The target was a membrane-associated, eicosanoid/glutathione metabolism (MAPEG) protein from Mycenaceae.

Target sequence: MASSAFLYTPLSLYSIPAVWLTAFVPVMLKSAAINKLKGFNNVQPRGNTARVSGDSKIPPAIAQRIERMEGAHFNGNENFPIWVAAVLAGKFAGLDNYTMNVVSLSYVFGRTLYNYIYINQTTRFQSALRSLVFFGSLSLPMYLLFSAANKLAKQ

Starting minibinder: LSLFSPEFVRSVTRAYVVLFVKKDVEVFKEALGDEDSEEDYEEYYRETESSMLSFFSVFFSVLAFLAQ

Backbone model:
């Protein structure tokens, strides 16, 4: 059962920057990996992945992993606005704080798990698991959006 | 907020390092095959952990300050 702090703490609002961080961590991992290999070009940072992928001295397994780190970052950025909207709509509609906290923590976990599977996947089965985690996680902001809309519609 | 305690920040950082950086090192060792690089891989691990710890500490400290 939730503690008193869990009932009053707006973890859903704190989850917004936390979810942003889940999208940013893959960039941190990419930068660290590229820096180990050949130094990071911070002047043209979006070109670093192409340089690694085009360098025949870098094993394909490493280059492909760096590409997946970039992919995870882009996926996180693409999905960030949906989460922000879900949290704000849920708070605007006055959804229960316990529910908002549980869904928010679940979403942070789901985004982290998505990144882990994406970066580490090497098989089609693992790619299918990534998609499953993606859609399972997506159901969380959708739940908040529909719950908020339904609550306001009953007003 | 317990989310901003130094112990919590260290725990989150170590979890991320175990989940992501350990796998990075495994891929590098297998692909590069360099036994003399064990000390280099430990340094890579520590440097990445230190960078993540610094970033998370600053990030959560800013959040705690703004939440005051």
């Amino acid at each position: 059962m939730a503690s008193s702090a869990f009932l009053y703490t707006p973890l859903s609002l704190y989850s917004i920057p936390a979810v942003w961080l889940t999208a940013f961590v893959p960039v941190m991992l990419k930068s660290a990996a590229i820096n180990k290999l050949k130094g990071f070009n911070n002047v043209q940072p979006r070109g670093n992945t192409a340089r690694v992928s085009g360098d025949s001295k870098i094993p394909p397994a490493i280059a492909q992993r760096i590409e997946r780190m970039e992919g995870a970052h882009f996926n996180g950025n693409e999905n960030f606005p949906i989460w922000v909207a879900a949290v704000l709509a849920g708070k605007f509609a006055g959804l229960d704080n316990y529910t908002m906290n549980v869904v928010s923590l679940s979403y942070v976990f789901g985004r982290t798990l998505y990144n882990y599977i994406y970066i580490n996947q090497t098989t089609r089965f693992q790619s299918a698991l990534r998609s499953l985690v993606f859609f399972g996680s997506l159901s969380l902001p959708m739940y908040l959006l529909f719950s908020a809309a339904n609550k306001l519609a009953k007003q | 907020l317990s989310l901003f305690s130094p112990e919590f920040v260290r725990s989150v950082t170590r979890a991320y390092v175990v989940l992501f950086v350990k796998k990075d090192v495994e891929v590098f060792k297998e692909a590069l095959g360099d036994e003399d690089s064990e000390e280099d891989y430990e340094e890579y691990y520590r440097e990445t952990e230190s960078s993540m710890l610094s970033f998370f500490s600053v990030f959560f400290s800013v959040l705690a300050f703004l939440a005051q």

All structures and changes in binding described here were predicted by computation, not measured.

The first step was F20Y+K23W, in the binder's first helix. F20 had rested against target L29, N115, Y116 and I119, and K23 against target N120. The pair was predicted to be a setback. The variant could not be placed reliably on the target. Added bulk at either position may have crowded this patch, and the starting design remained the baseline.

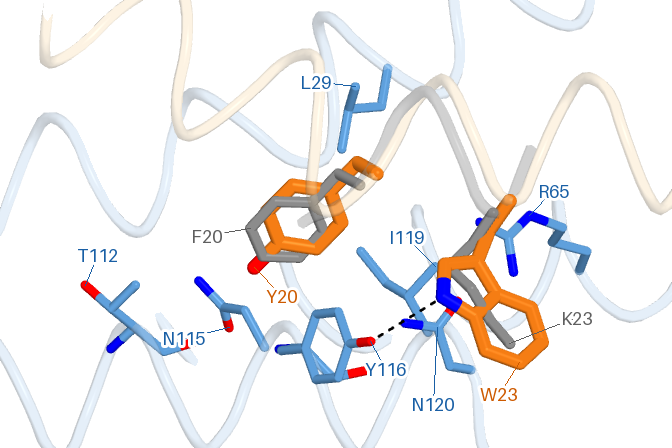
F20Y+K23W near target L29, N115, Y116, I119 and N120, with old side chains in gray, new ones in orange and target residues in blue. These views use one predicted model apiece and draw its polar contacts as dashes; the description keeps to bonds found in a majority of the models.

Next came D24S+D40Q. D24, in the first helix, had formed a salt bridge with target R65, while D40, in the second, had no steady contact. The predicted verdict was much worse binding, with no dependable pose. Serine cannot supply the charge that paired with R65, which made it the likelier culprit, though D40Q was not tested alone.

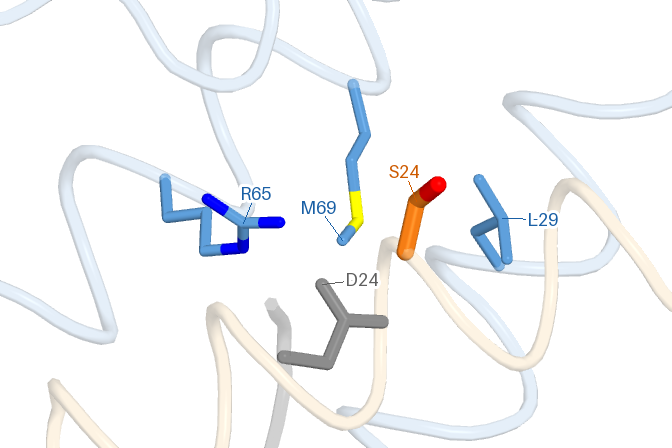
D24S overlaid on the baseline pose, beside target L29, R65 and M69.

D24L+F56I replaced the same salt-bridging aspartate, along with a second-helix ring that lay against target L21 and V25. This binder was predicted to underperform the baseline by a wide margin, and its placement was uncertain. Leucine offers R65 no countercharge and isoleucine has less reach than phenylalanine, so either could have contributed.

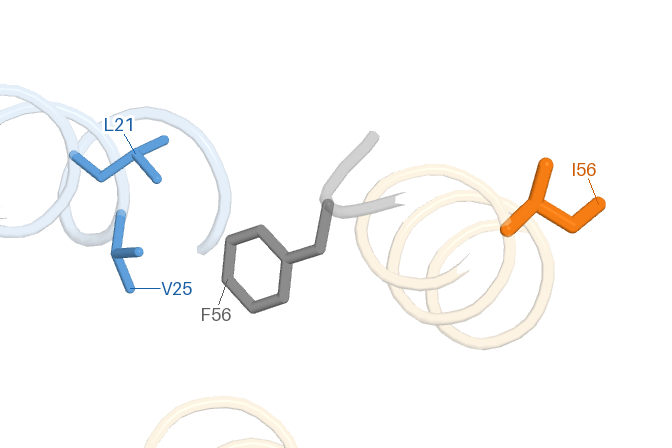
F56I overlaid on the baseline pose, beside target L21 and V25.

V21T+T48A changed one residue in each helix. V21 had only grazed target L29, and T48 had sat against target A32. For predicted binding, the pair was very harmful, and no trustworthy pose emerged. The sparse original contacts did not explain so large a loss.

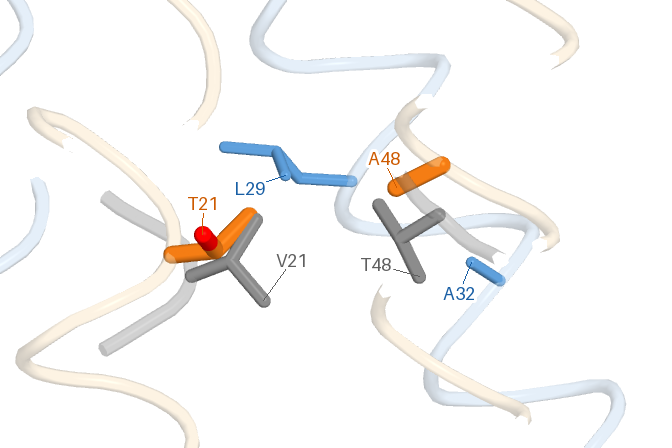
V21T+T48A with target L29 and A32.

L19K+V27F altered two first-helix residues, L19 against target Y116 and V27 against target R65. The takeaway was that predicted binding held steady. K19 still met Y116, probably through its hydrocarbon stem, and F27 reached target A61 and I62 as well as R65. Binder K23 also gained Y116, but binder F20 lost I119 and binder A31 lost P59. Gains and losses may have cancelled, and neither substitution was kept.

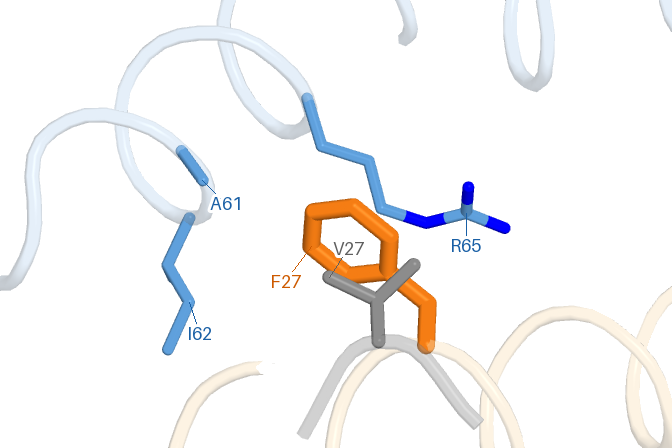
V27F with target A61, I62 and R65.

In K23P+F56Y, the lysine had touched target N120 and the phenylalanine target L21 and V25. Modelling suggested essentially unchanged binding. P23 contacted both Y116 and N120, Y56 kept L21 but lost V25, and binder F28 picked up target L37. The lysine's charge thus seemed dispensable, and proline was tolerated despite the helical setting. The baseline stayed as it was.

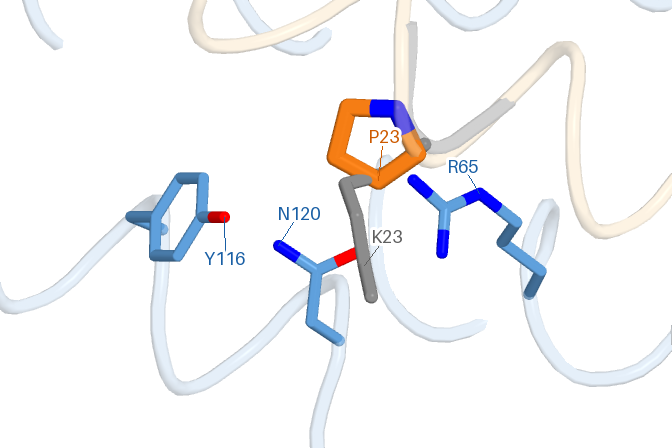
K23P with target R65, Y116 and N120.

Y41D+Y44D exchanged two second-helix rings for acids. Y41 had lain against target K36, and Y44 against target A32, A33 and K36. This was likely a setback for predicted binding, and the variant found no reliable position. Aspartate might in principle pair with a lysine, but it is probably too short and polar to cover two alanines and the lysine's stem.

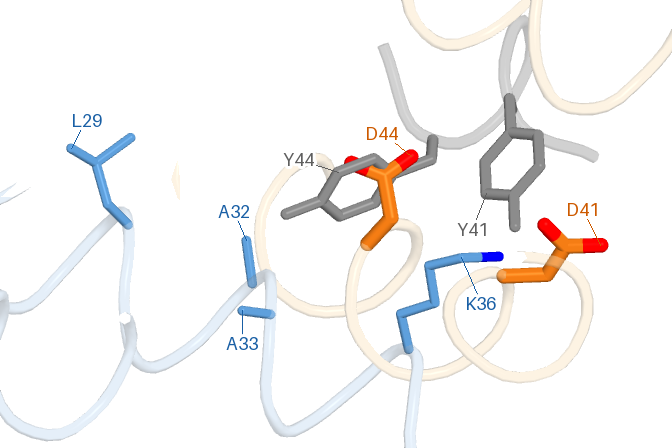
Y41D+Y44D overlaid on the baseline pose, beside target L29, A32, A33 and K36.

The next step was V21P+M52Y. V21 had brushed target L29, and M52, in the second helix, had contacted target M28. The computed verdict was sharply worse binding, without a credible pose. Proline could have distorted the first helix at this position, or the tyrosine hydroxyl could have been buried without a partner on a nonpolar surface.

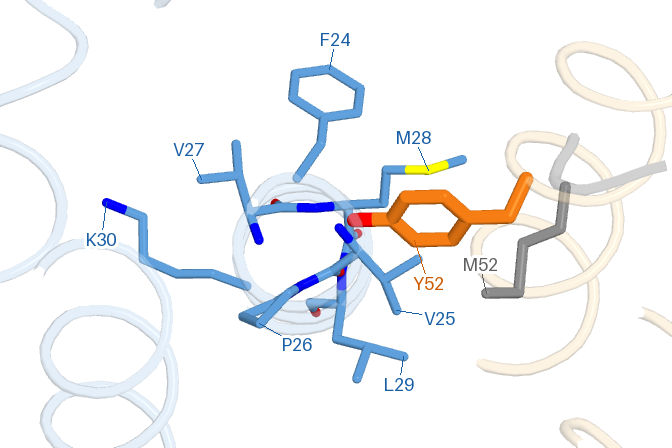
M52Y overlaid on the baseline pose, beside target residues F24 through K30.

F20L+D24Y replaced both the ring that met target L29, N115, Y116 and I119 and the acid paired with target R65. The resulting binder was predicted to fall far short of the baseline and could not be docked with confidence. Leucine may have underfilled the ring's site. Serine, leucine and tyrosine at position 24 had all now accompanied large losses, pointing to the salt bridge, although each came with another substitution.

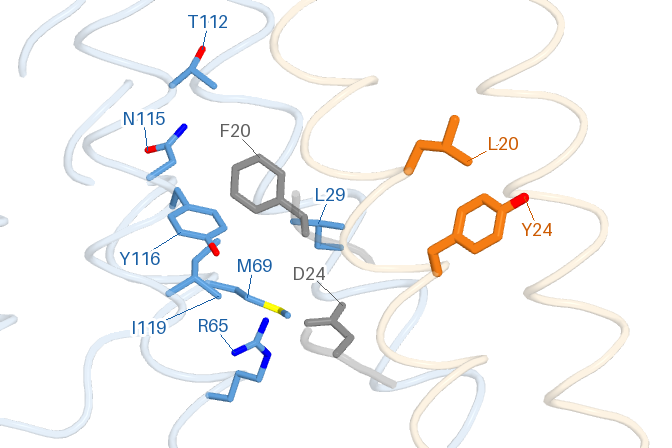
F20L+D24Y overlaid on the baseline pose, with target residues including L29, R65, N115, Y116 and I119.

L1M+F59Y changed the N-terminal residue, which had touched target Y14, and a second-helix ring that spanned target P17, W20 and L21. For binding, the pair was predicted to be beneficial, and it became the baseline. M1 had no steady contact and Y59 retained only W20, so the contacts did not account for the gain.

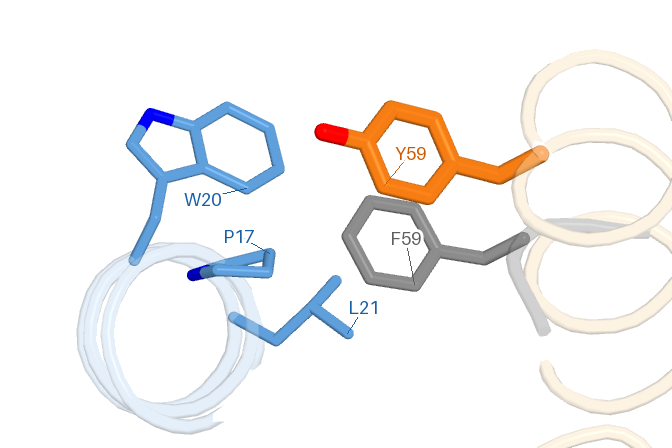
F59Y with target P17, W20 and L21.

M1L+L32W restored the terminal leucine in place of the unengaged methionine and enlarged a first-helix residue that had rested on target P59 and I62. The takeaway was that predicted binding deteriorated. L1 now touched target T9, while W32 kept P59 and reached F40 but lost I62. Binder M52 also lost a contact with target L29. Tryptophan may have been too large to settle beside I62, though the reversion could equally have mattered. Both were dropped.

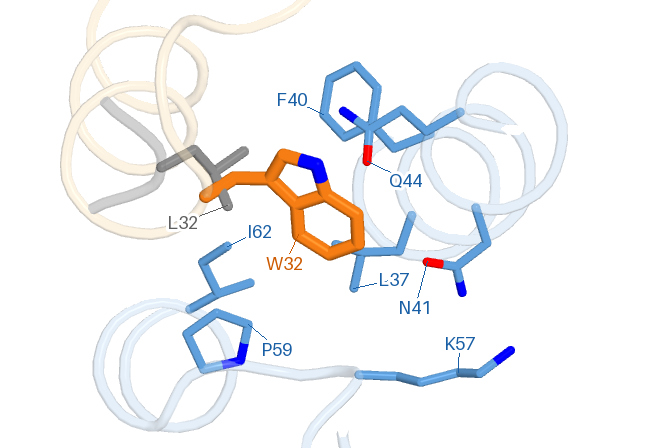
L32W among target residues including F40, P59 and I62.

F4I+Y44D removed two rings: F4, in the N-terminal loop, had met target Y14, and Y44 had covered target A32, A33 and K36. Modelling suggested much poorer binding and gave no dependable pose. The result again cast suspicion on aspartate at position 44, and losing the aromatic contact with Y14 may have added to the cost.

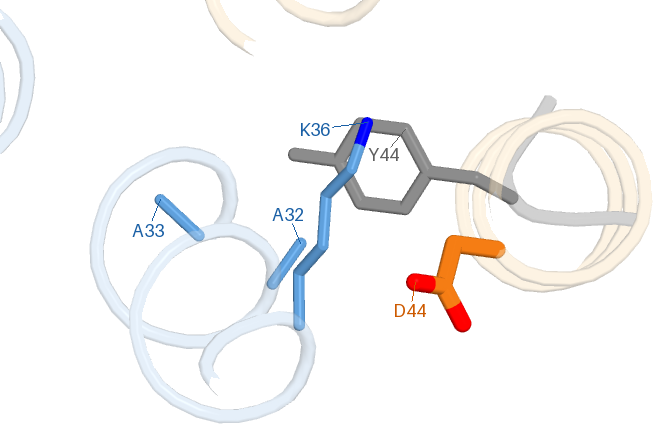
Y44D with target A32, A33 and K36.

F4W+F20W enlarged two rings. F4 had contacted target Y14, and F20 in this baseline lay among target L29, T112, N115, Y116 and I119. The pair was predicted to be a major setback. W4 kept Y14, W20 exchanged T112 for V25, and binder V27 lost target A61. These modest shifts did not fully explain the drop. Still, tyrosine, leucine and tryptophan at binder position 20 had each appeared in a weaker variant, hinting at a site shaped for phenylalanine.

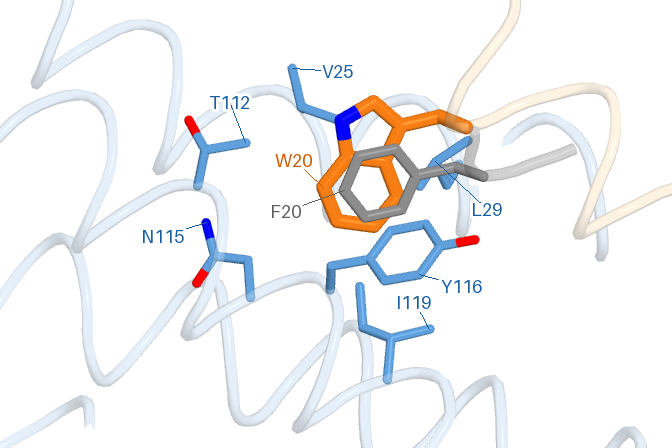
F20W with target V25, L29, T112, N115, Y116 and I119.

Y16T+Y44E replaced a tyrosine in each helix. Y16 had leaned on target V25 and T112 and hydrogen-bonded to T112, while Y44 had covered target A32, A33 and K36. The predicted verdict was far worse binding, with the pose left unresolved. Threonine was probably too short to keep the hydrogen bond, and glutamate, like aspartate, seemed a poor replacement for the ring at position 44.

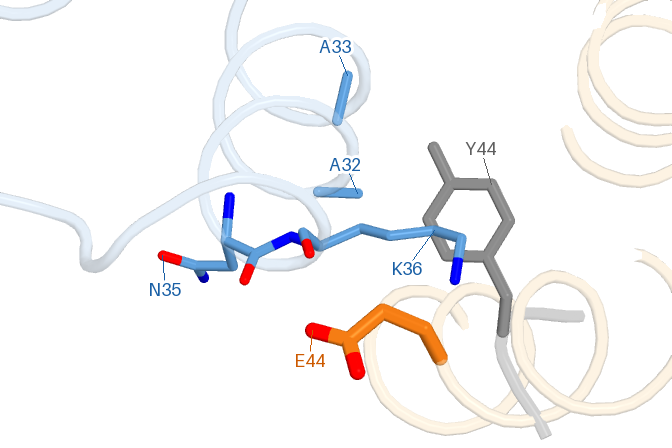
Y44E overlaid on the baseline pose, beside target A32, A33, N35 and K36.

K23P+Y59F revisited two positions. K23 now contacted target Y116 and N120, and Y59 only target W20. This binder was predicted to outbind the baseline, and both substitutions were carried forward. P23 just skimmed R65 and N120, F59 recovered P17 and L21 alongside W20, and binder D36 formed a salt bridge with target K36. The fuller nonpolar fit of F59 was a plausible contributor. However, the opposite swap had also been part of an improvement and K23P part of a neutral pair, so neither could take the credit alone.

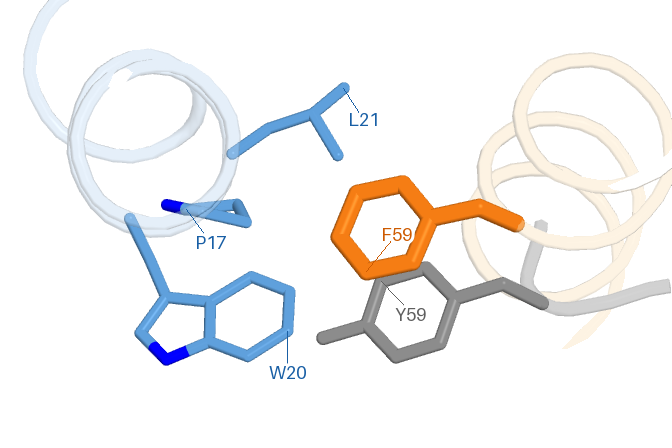
Y59F with target P17, W20 and L21.

D36L+M52F changed the loop aspartate that paired with target K36 and the second-helix methionine that touched target M28. For predicted binding, the pair was beneficial, and it became the baseline. L36 settled against target F40, and F52 spread across V25, M28 and L29. Target K36 lost binder Y41 but gained a salt bridge with binder E43 and a backbone hydrogen bond with binder D40, while binder F56 added M28. The likely reason was broader nonpolar contact with K36 still satisfied. The earlier loss with M52Y therefore more probably reflected its hydroxyl or the accompanying V21P than ring size.

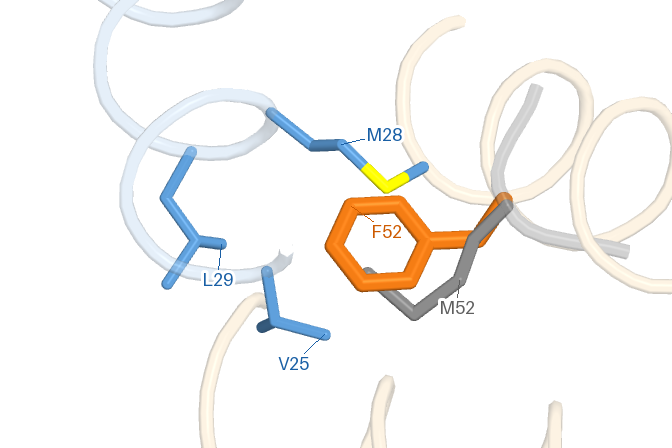
M52F with target V25, M28 and L29.

The best design overall carried L1M+K23P+D36L+M52F, with position 59 back at phenylalanine. It was predicted to bind far better than the starting design, with a confidently modelled interface.

Final minibinder: MSLFSPEFVRSVTRAYVVLFVKPDVEVFKEALGDELSEEDYEEYYRETESSFLSFFSVFFSVLAFLAQ

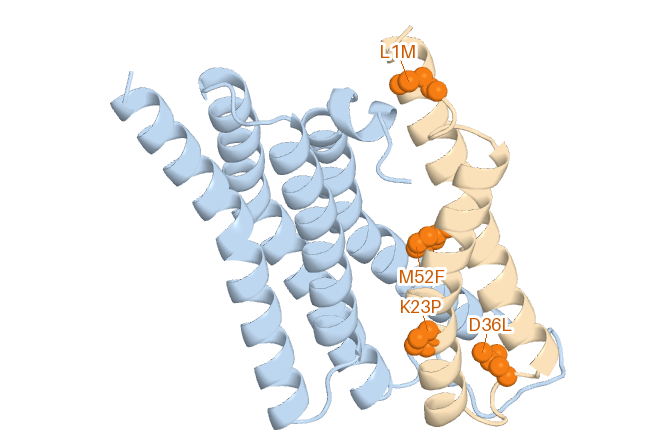
The final complex, with the target in pale blue, the binder in pale orange and side chains that differ from the start as orange spheres.

Every step combined two substitutions, so preferences at single positions remained inferences. Overall, the predictions favored broad nonpolar coverage of the target's helices, supported by a few polar partners. On the binder's second helix, this meant phenylalanines at 52, 55, 56 and 59 along the target surface from P17 to L29, with Y44 over A32, A33 and K36. On the first helix, it meant Y16 hydrogen-bonded to target T112, F20 between target L29 and the T112 to I119 stretch, and the acid D24 paired with target R65. Binder F28, A31, L32 and L36 together supplied nonpolar contacts around target L37, F40, P59 and I62, while binder E43 provided a countercharge for target K36.

The predictions argued against removing the charge at binder position 24, placing an acid at 44, or changing the size of F20. More tentatively, they disfavored threonine or proline at 21, shortening Y16, replacing F4 and putting tryptophan at 32. Positions 19, 23, 27 and 59 appeared more forgiving, though extra contacts alone did not guarantee better predicted binding.